The target is a protein kinase domain-containing protein from Glomeromycetes.

Target sequence: MQNEIKIYKVLTNIQGKYIPKLVCYGHYEGGMSFIIGTTLVGTTLGDHITEQQKTKAIEALKAIHDHGVLHNDVRKENILINDNGNVHIIDFGMASLEDLKKKRKSFNRELLELSRLLDYYTM

Starting minibinder: DRVRLRRGPAAGVPSEAVVPVPEAEYPRLQAIVDRRFAATARIPDREERRRGYANLADSVVADFERN

Here is the predicted structure of the unmutated complex.
């Protein structure tokens, strides 16, 4: 089963707000082939971001974590800012569903990793 | 708007296309994807079927833009 499609479905409630909308998808489990179509929601981080954009990025990752999803690939290329100043997180190809209680340290580490990444672009 | 189509690696080189797709046409795009996967899955020759999956994203885009 294509993991990224499953993750988008788990995150249905935040599509269009914190992650792209899932437009179309297909997979064949026997061959493990897939296609995924998502909205294109902005551009990657520039040289500088605002404190508000940093806050919105952290908000986005927290919303993802609230659904039990660990992103596992937090990098500047996976954080998009659109013309409205909203932030979407993309690329769930490495993402995993985890038990929030059993993996609390992993979720907290990922938030810290994002915060440290964003501090580099806020100064 | 714009839709980013990505193909997974199972049958070939990963590929990506960006296609303008009005929101009203999202169901048509999904229908094309469904049709192409169903047709490809029914190909009896294993090698021909693999090539079908490898070309599937391009075939979907071509079908979408043709209609």
């Amino acid at each position: 089963m294509q993991n990224e499609i499953k993750i988008y479905k788990v995150l249905t409630n935040i599509q269009g707000k914190y992650i792209p909308k899932l437009v179309c998808y297909g997979h064949y489990e026997g061959g493990m082939s897939f296609i995924i179509g998502t909205t294109l929601v902005g551009t990657t981080l520039g040289d500088h971001i605002t404190e508000q954009q940093k806050t919105k990025a952290i908000e986005a990752l927290k919303a993802i974590h609230d659904h039990g999803v660990l992103h596992n690939d937090v990098r500047k290329e996976n954080i998009l800012i659109n013309d409205n100043g909203n932030v979407h997180i993309i690329d769930f190809g490495m993402a995993s569903l985890e038990d929030l209680k059993k993996k609390r340290k992993s979720f907290n580490r990922e938030l810290l990793e994002l915060s440290r990444l964003l501090d580099y672009y806020t100064m | 708007d714009r839709v980013r189509l990505r193909r997974g690696p199972a049958a070939g080189v990963p590929s990506e296309a960006v296609v303008p797709v009005p929101e009203a046409e999202y169901p048509r795009l999904q229908a094309i994807v469904d049709r192409r996967f169903a047709a490809t899955a029914r190909i009896p020759d294993r090698e021909e079927r693999r090539r079908g999956y490898a070309n599937l994203a391009d075939s979907v885009v071509a079908d979408f833009e043709r209609n």

Every structure and outcome here comes from a model's prediction, not from an experiment.

## Mutant 1

Problem: The binder's first strand pairs with the target's backbone, Arg2 with Leu40 and Arg4 with Thr38. Arg2 also rests against Leu40. If you try R2F and R4E, what do you anticipate?

Solution: Essentially no change is predicted, so the starting design remains the running best. Both hydrogen bonds survive, probably because they need no particular side chain. Phe2 still touches Leu40, though binder Val18 no longer does.

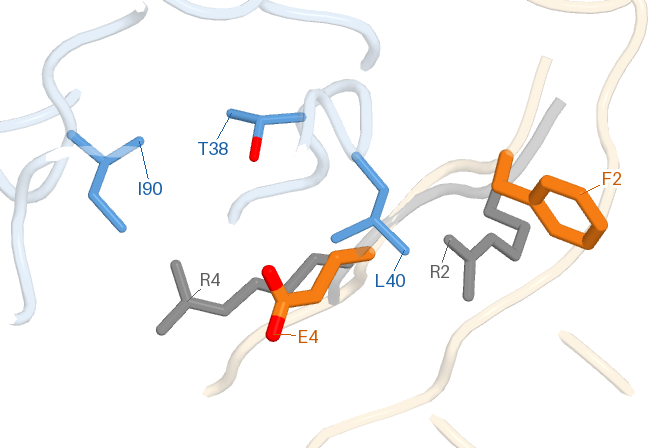
R2F and R4E near Thr38, Leu40 and Ile90, with old side chains gray, new ones orange and target residues blue. Throughout, dashed lines are the polar contacts of just the one model drawn; the text counts only contacts that most of the models share.

## Mutant 2

Problem: Binder Tyr26, in the first helix, touches target Val23. Ser59, in the second, has no steady target contact. Would Y26W with S59D bind better or worse than the running best?

Solution: Better, by prediction, and both changes are kept. Trp26 spans the target's Lys21, Val23 and Thr39, while Asp59 stays out of contact. Binder Pro9 gains target Met32, and binder Glu23 loses its salt bridge to Lys21. The broader ring plausibly helps, but neither change is tested alone.

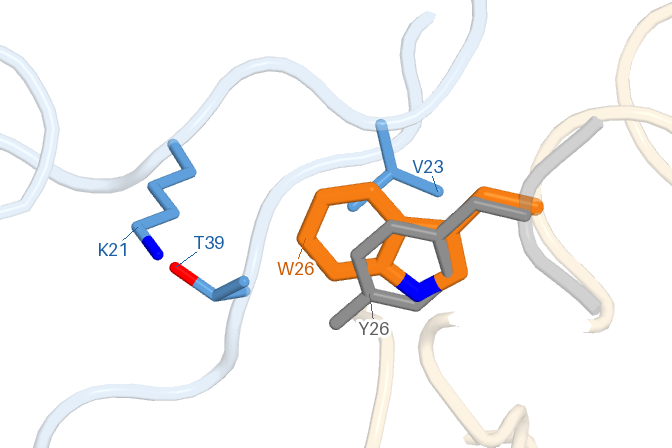
Y26W beside target Lys21, Val23 and Thr39.

## Mutant 3

Problem: Ala57, in the binder's second helix, only grazes target Ile35. Does A57I compromise binding?

Solution: No, it is a predicted improvement and joins the running best. Ile57 settles against Ile35, suggesting that a branched hydrophobic side chain fills space that alanine leaves open.

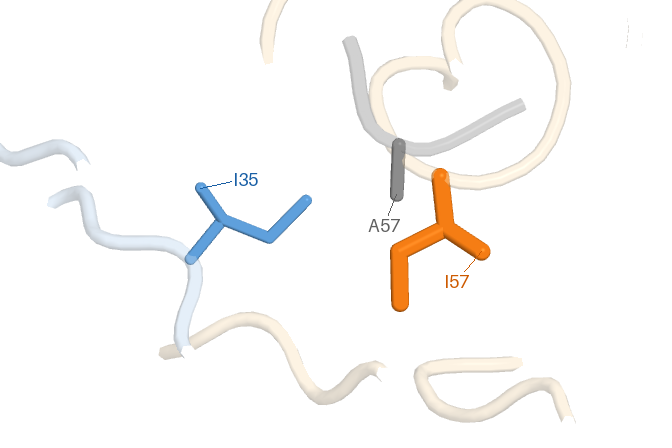
A57I beside target Ile35.

## Mutant 4

Problem: Binder Arg2 lies against target Leu40 and bonds to its backbone. What would you expect from R2K?

Solution: Predicted binding is about the same, and Arg2 stays. Lysine makes the same contacts, again suggesting a tolerant position.

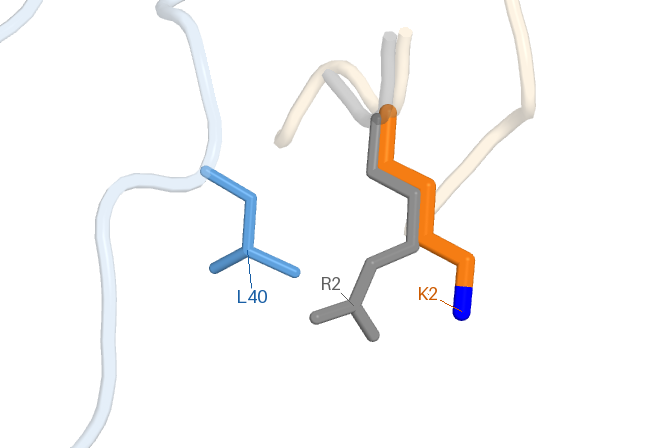
R2K beside target Leu40.

## Mutant 5

Problem: Gln30, in the binder's first helix, touches target Cys24 and hydrogen-bonds to the backbone of Tyr25. Val60, in the second, brushes target Ile35. Does Q30L with V60K bind better or worse?

Solution: Far worse, the model predicts, and it cannot place the binder reliably. Leucine cannot make glutamine's hydrogen bond, and lysine may bring charge into a hydrophobic area. Either could be responsible.

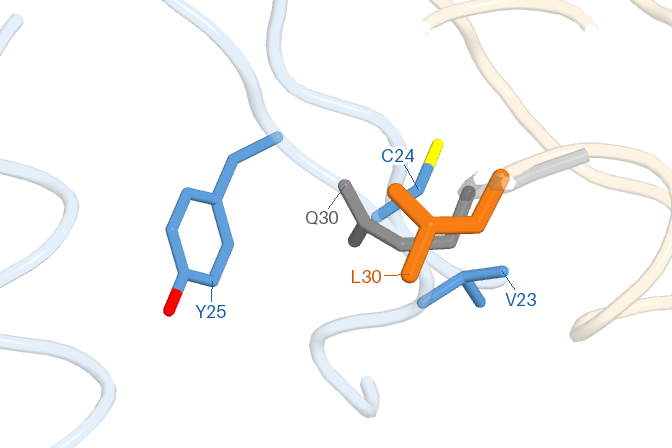
Q30L with target Val23, Cys24 and Tyr25.

## Mutant 6

Problem: The binder's loop residue Ala11 has no lasting target contact, while Leu56, in the second helix, leans on target Ile35. Do A11N and L56I compromise binding?

Solution: No, predicted binding improves, and both are carried forward. Asn11 makes no steady contact and Ile56 only skims Ile35, so their own contacts do not explain the gain. A small shift may: binder Arg49 now touches and hydrogen-bonds to target Tyr28, although binder Phe37 leaves target Ser33.

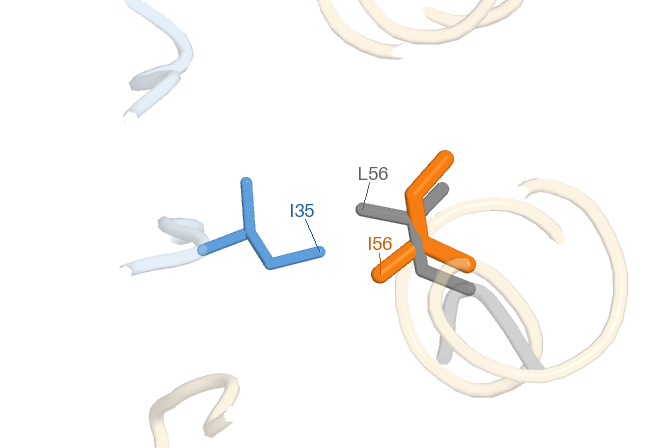
L56I beside target Ile35.

## Mutant 7

Problem: Binder Ile56 makes only glancing contact with target Ile35. What do you anticipate from I56T?

Solution: A predicted decline, so Ile56 stays. Thr56 does pack against Ile35, but binder Arg49 loses target Tyr28. The smaller, more polar residue may seat the helix differently.

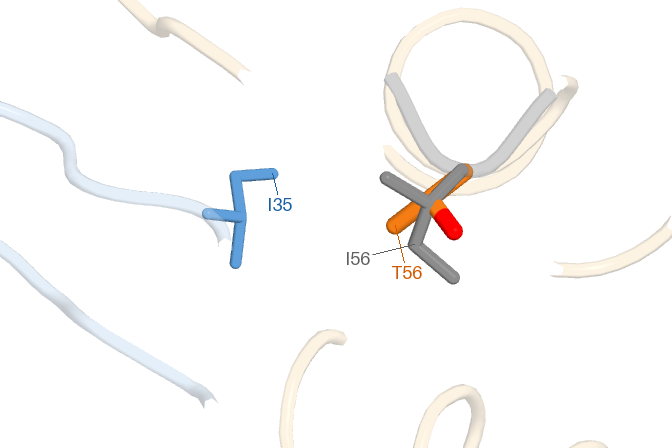
I56T beside target Ile35.

## Mutant 8

Problem: Arg6, in the binder's first strand, forms a salt bridge with target Glu4 and both touches Ile36 and bonds to its backbone. Phe37, in the first helix, covers target Gly26, His27, Tyr28, Phe34 and Ile35. Is R6Q with F37Y better or worse?

Solution: Worse, according to the prediction. Gln6 keeps only the backbone bond. Tyr37 gains a hydrogen bond to Ile35's backbone but loses Phe34. Both the missing charge and the added hydroxyl may contribute.

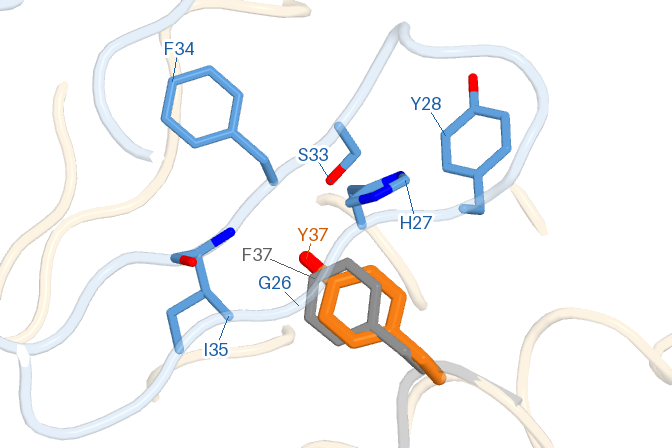
F37Y among target Gly26, His27, Tyr28, Ser33, Phe34 and Ile35.

## Mutant 9

Problem: Binder Arg6 engages target Glu4 and Ile36, and Gln30 engages target Cys24 and Tyr25. Do R6I and Q30F compromise binding?

Solution: Yes, the predicted loss is large. Ile6 retains just its backbone bond, and Phe30 touches Cys24 and Tyr25 without hydrogen bonding. Hydrophobic contact apparently cannot replace the two polar interactions, though their shares are unknown.

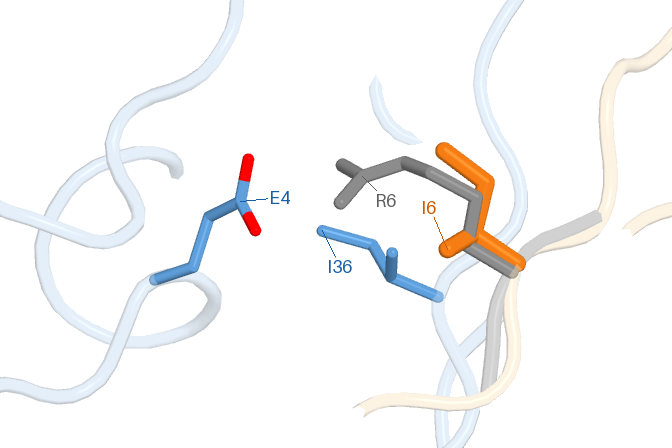
R6I with target Glu4 and Ile36.

## Mutant 10

Problem: Along the binder's first strand, Arg2 meets target Leu40, and Arg6 meets Glu4 and Ile36. What happens with R2E and R6L?

Solution: Binding is predicted to decline. Glu2 keeps its Leu40 contacts and Leu6 those with Ile36, but the salt bridge disappears. Since position 2 tolerates other changes, position 6 is the likelier cause.

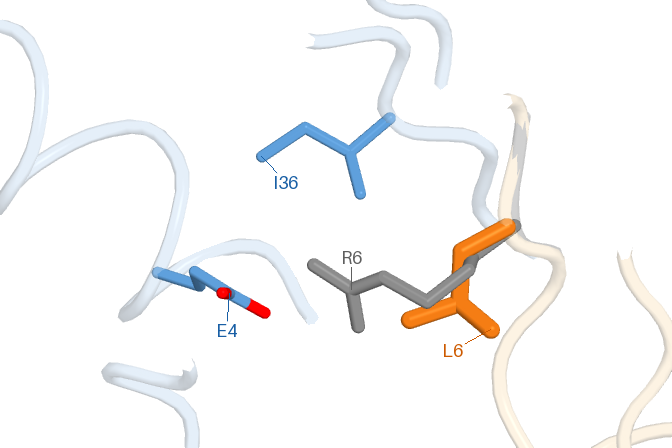
R6L with target Glu4 and Ile36.

## Mutant 11

Problem: Binder Phe37 covers the target patch of Gly26 to Tyr28, Phe34 and Ile35. Would F37K bind better or worse?

Solution: The prediction is worse. Lys37 touches Phe34 and hydrogen-bonds to His27's backbone, but gives up the remaining packing. A thin, charged chain seems a poor substitute for a broad nonpolar ring.

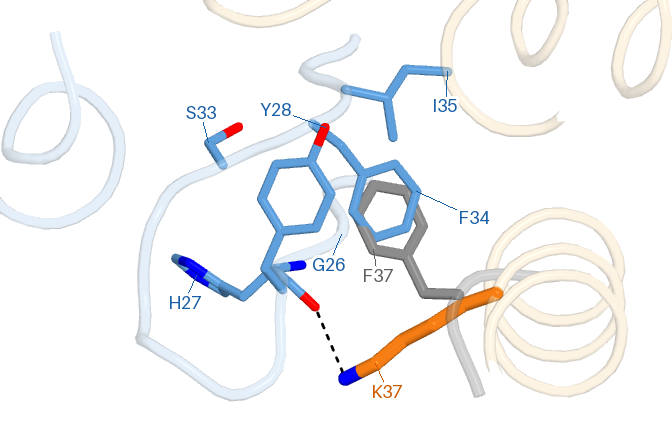
F37K among target Gly26, His27, Tyr28, Ser33, Phe34 and Ile35.

## Mutant 12

Problem: Binder Arg4 pairs with target Thr38, while Gln30 touches Cys24 and bonds to Tyr25. Do R4Y and Q30S compromise binding?

Solution: Yes, severely in the prediction. Tyr4 keeps the backbone bond and adds contact with target Leu40. Ser30 scarcely reaches target Val23 and Cys24 and loses the Tyr25 bond. Every mutant replacing Gln30 fares far worse, which implicates it, although each carries a second change.

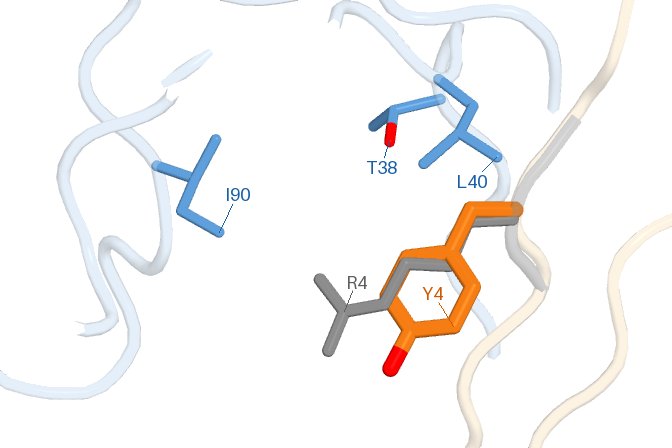
R4Y near target Thr38, Leu40 and Ile90.

## Mutant 13

Problem: Arg7, in the binder's first strand, grazes target Phe34 and Ile35. Ala41, in the first helix, sits against target Tyr28. What do you expect from R7L and A41V?

Solution: A decline is predicted. Leu7 only brushes Phe34. Val41 still touches Tyr28, but binder Arg49 no longer does. Valine may crowd that spot, though the leucine could equally be responsible.

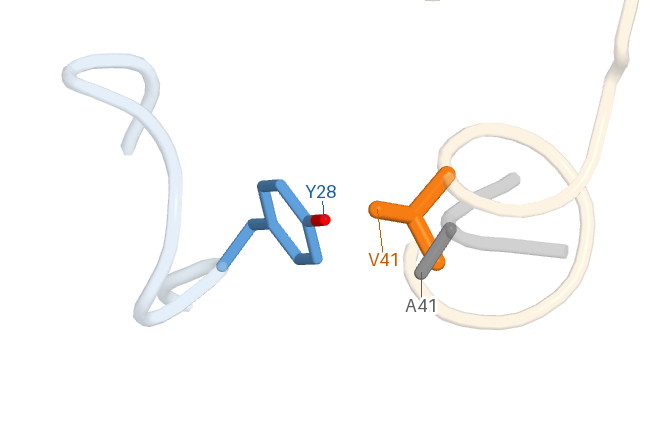
A41V beside target Tyr28.

## Mutant 14

Problem: In the running best, Leu5 of the first strand lightly touches target Cys24, Ile35, Ile36 and Gly37. Is L5D better or worse?

Solution: Far worse by prediction, with no dependable bound arrangement. Aspartate probably buries a charge in nonpolar surroundings and may also weaken the strand. Light contact need not mean a residue is dispensable.

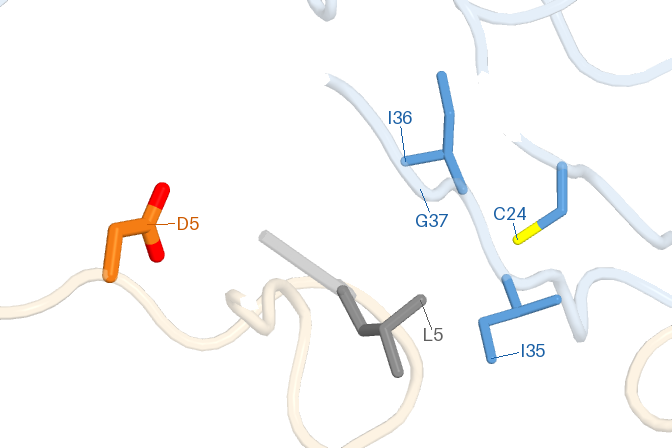
L5D laid onto the earlier design's pose, near target Cys24, Ile35, Ile36 and Gly37.

## Mutant 15

Problem: Binder Arg7 just reaches target Phe34 and Ile35. Does R7W compromise binding?

Solution: Yes, predicted binding drops. Trp7 packs against Ile35, and binder Arg6 gains a salt bridge to target Asp91. However, binder Pro9 loses target Met32, and Arg49 loses its hydrogen bond to target Tyr28. The contacts offer no clear explanation.

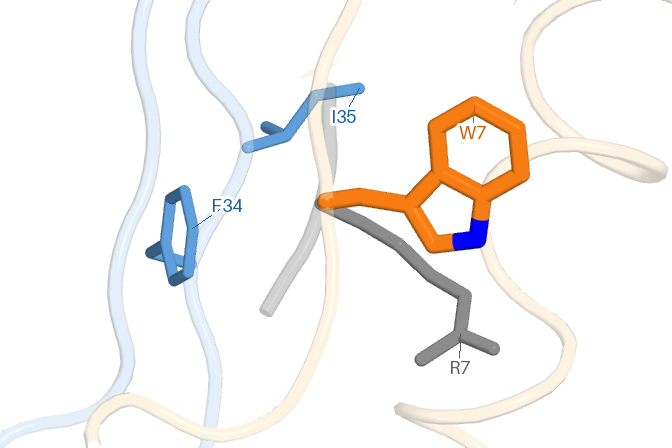
R7W beside target Phe34 and Ile35.

## Mutant 16

Problem: Binder Arg6 contacts target Glu4 and Ile36, and Ile57 rests on target Ile35. What would R6M with I57F do?

Solution: Binding is expected to decline. Met6 holds Ile36 but forfeits the salt bridge, as does every replacement for Arg6. Phe57 still touches Ile35, while binder Val33 loses it. Lost charge pairing, extra bulk or both may be the cause.

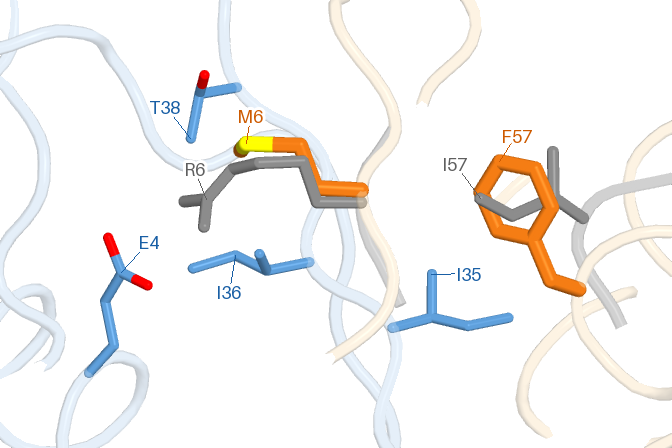
R6M and I57F with target Glu4, Ile35, Ile36 and Thr38.

## The resulting design

Mutant 6 is the overall best, carrying A11N, Y26W, L56I, A57I and S59D. It is predicted to bind far better than the start, with a confidently modelled interface.

Final sequence: DRVRLRRGPANGVPSEAVVPVPEAEWPRLQAIVDRRFAATARIPDREERRRGYANIIDDVVADFERN

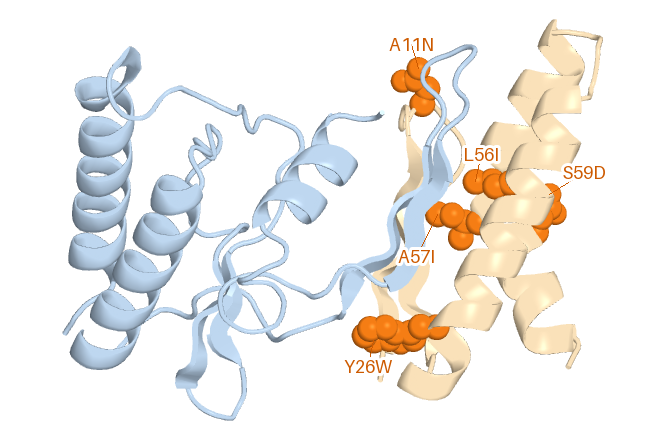
The final complex, with the target pale blue, the binder pale orange and side chains that differ from the start as orange spheres.

## What this target wants

The predictions favor a binder strand whose positions 2, 4, 6 and 8 pair with the backbone of target Leu40, Thr38, Ile36 and Phe34. Position 2 accepts varied side chains, and position 4 may too. Leucine suits position 5, and arginine at 6 can reach target Glu4.

On the helices, they favor Phe37 over the patch around target Tyr28 and Phe34, and isoleucine at 57 against target Ile35. Gln30, bonded to target Tyr25, and Trp26, beside target Val23, also appear valuable, though neither is tested alone. The Arg49 contact with target Tyr28 seems worth preserving.

The predictions argue against aspartate at 5, lysine at 37, threonine at 56 and tryptophan at 7, and more tentatively against replacing Arg6 or Gln30.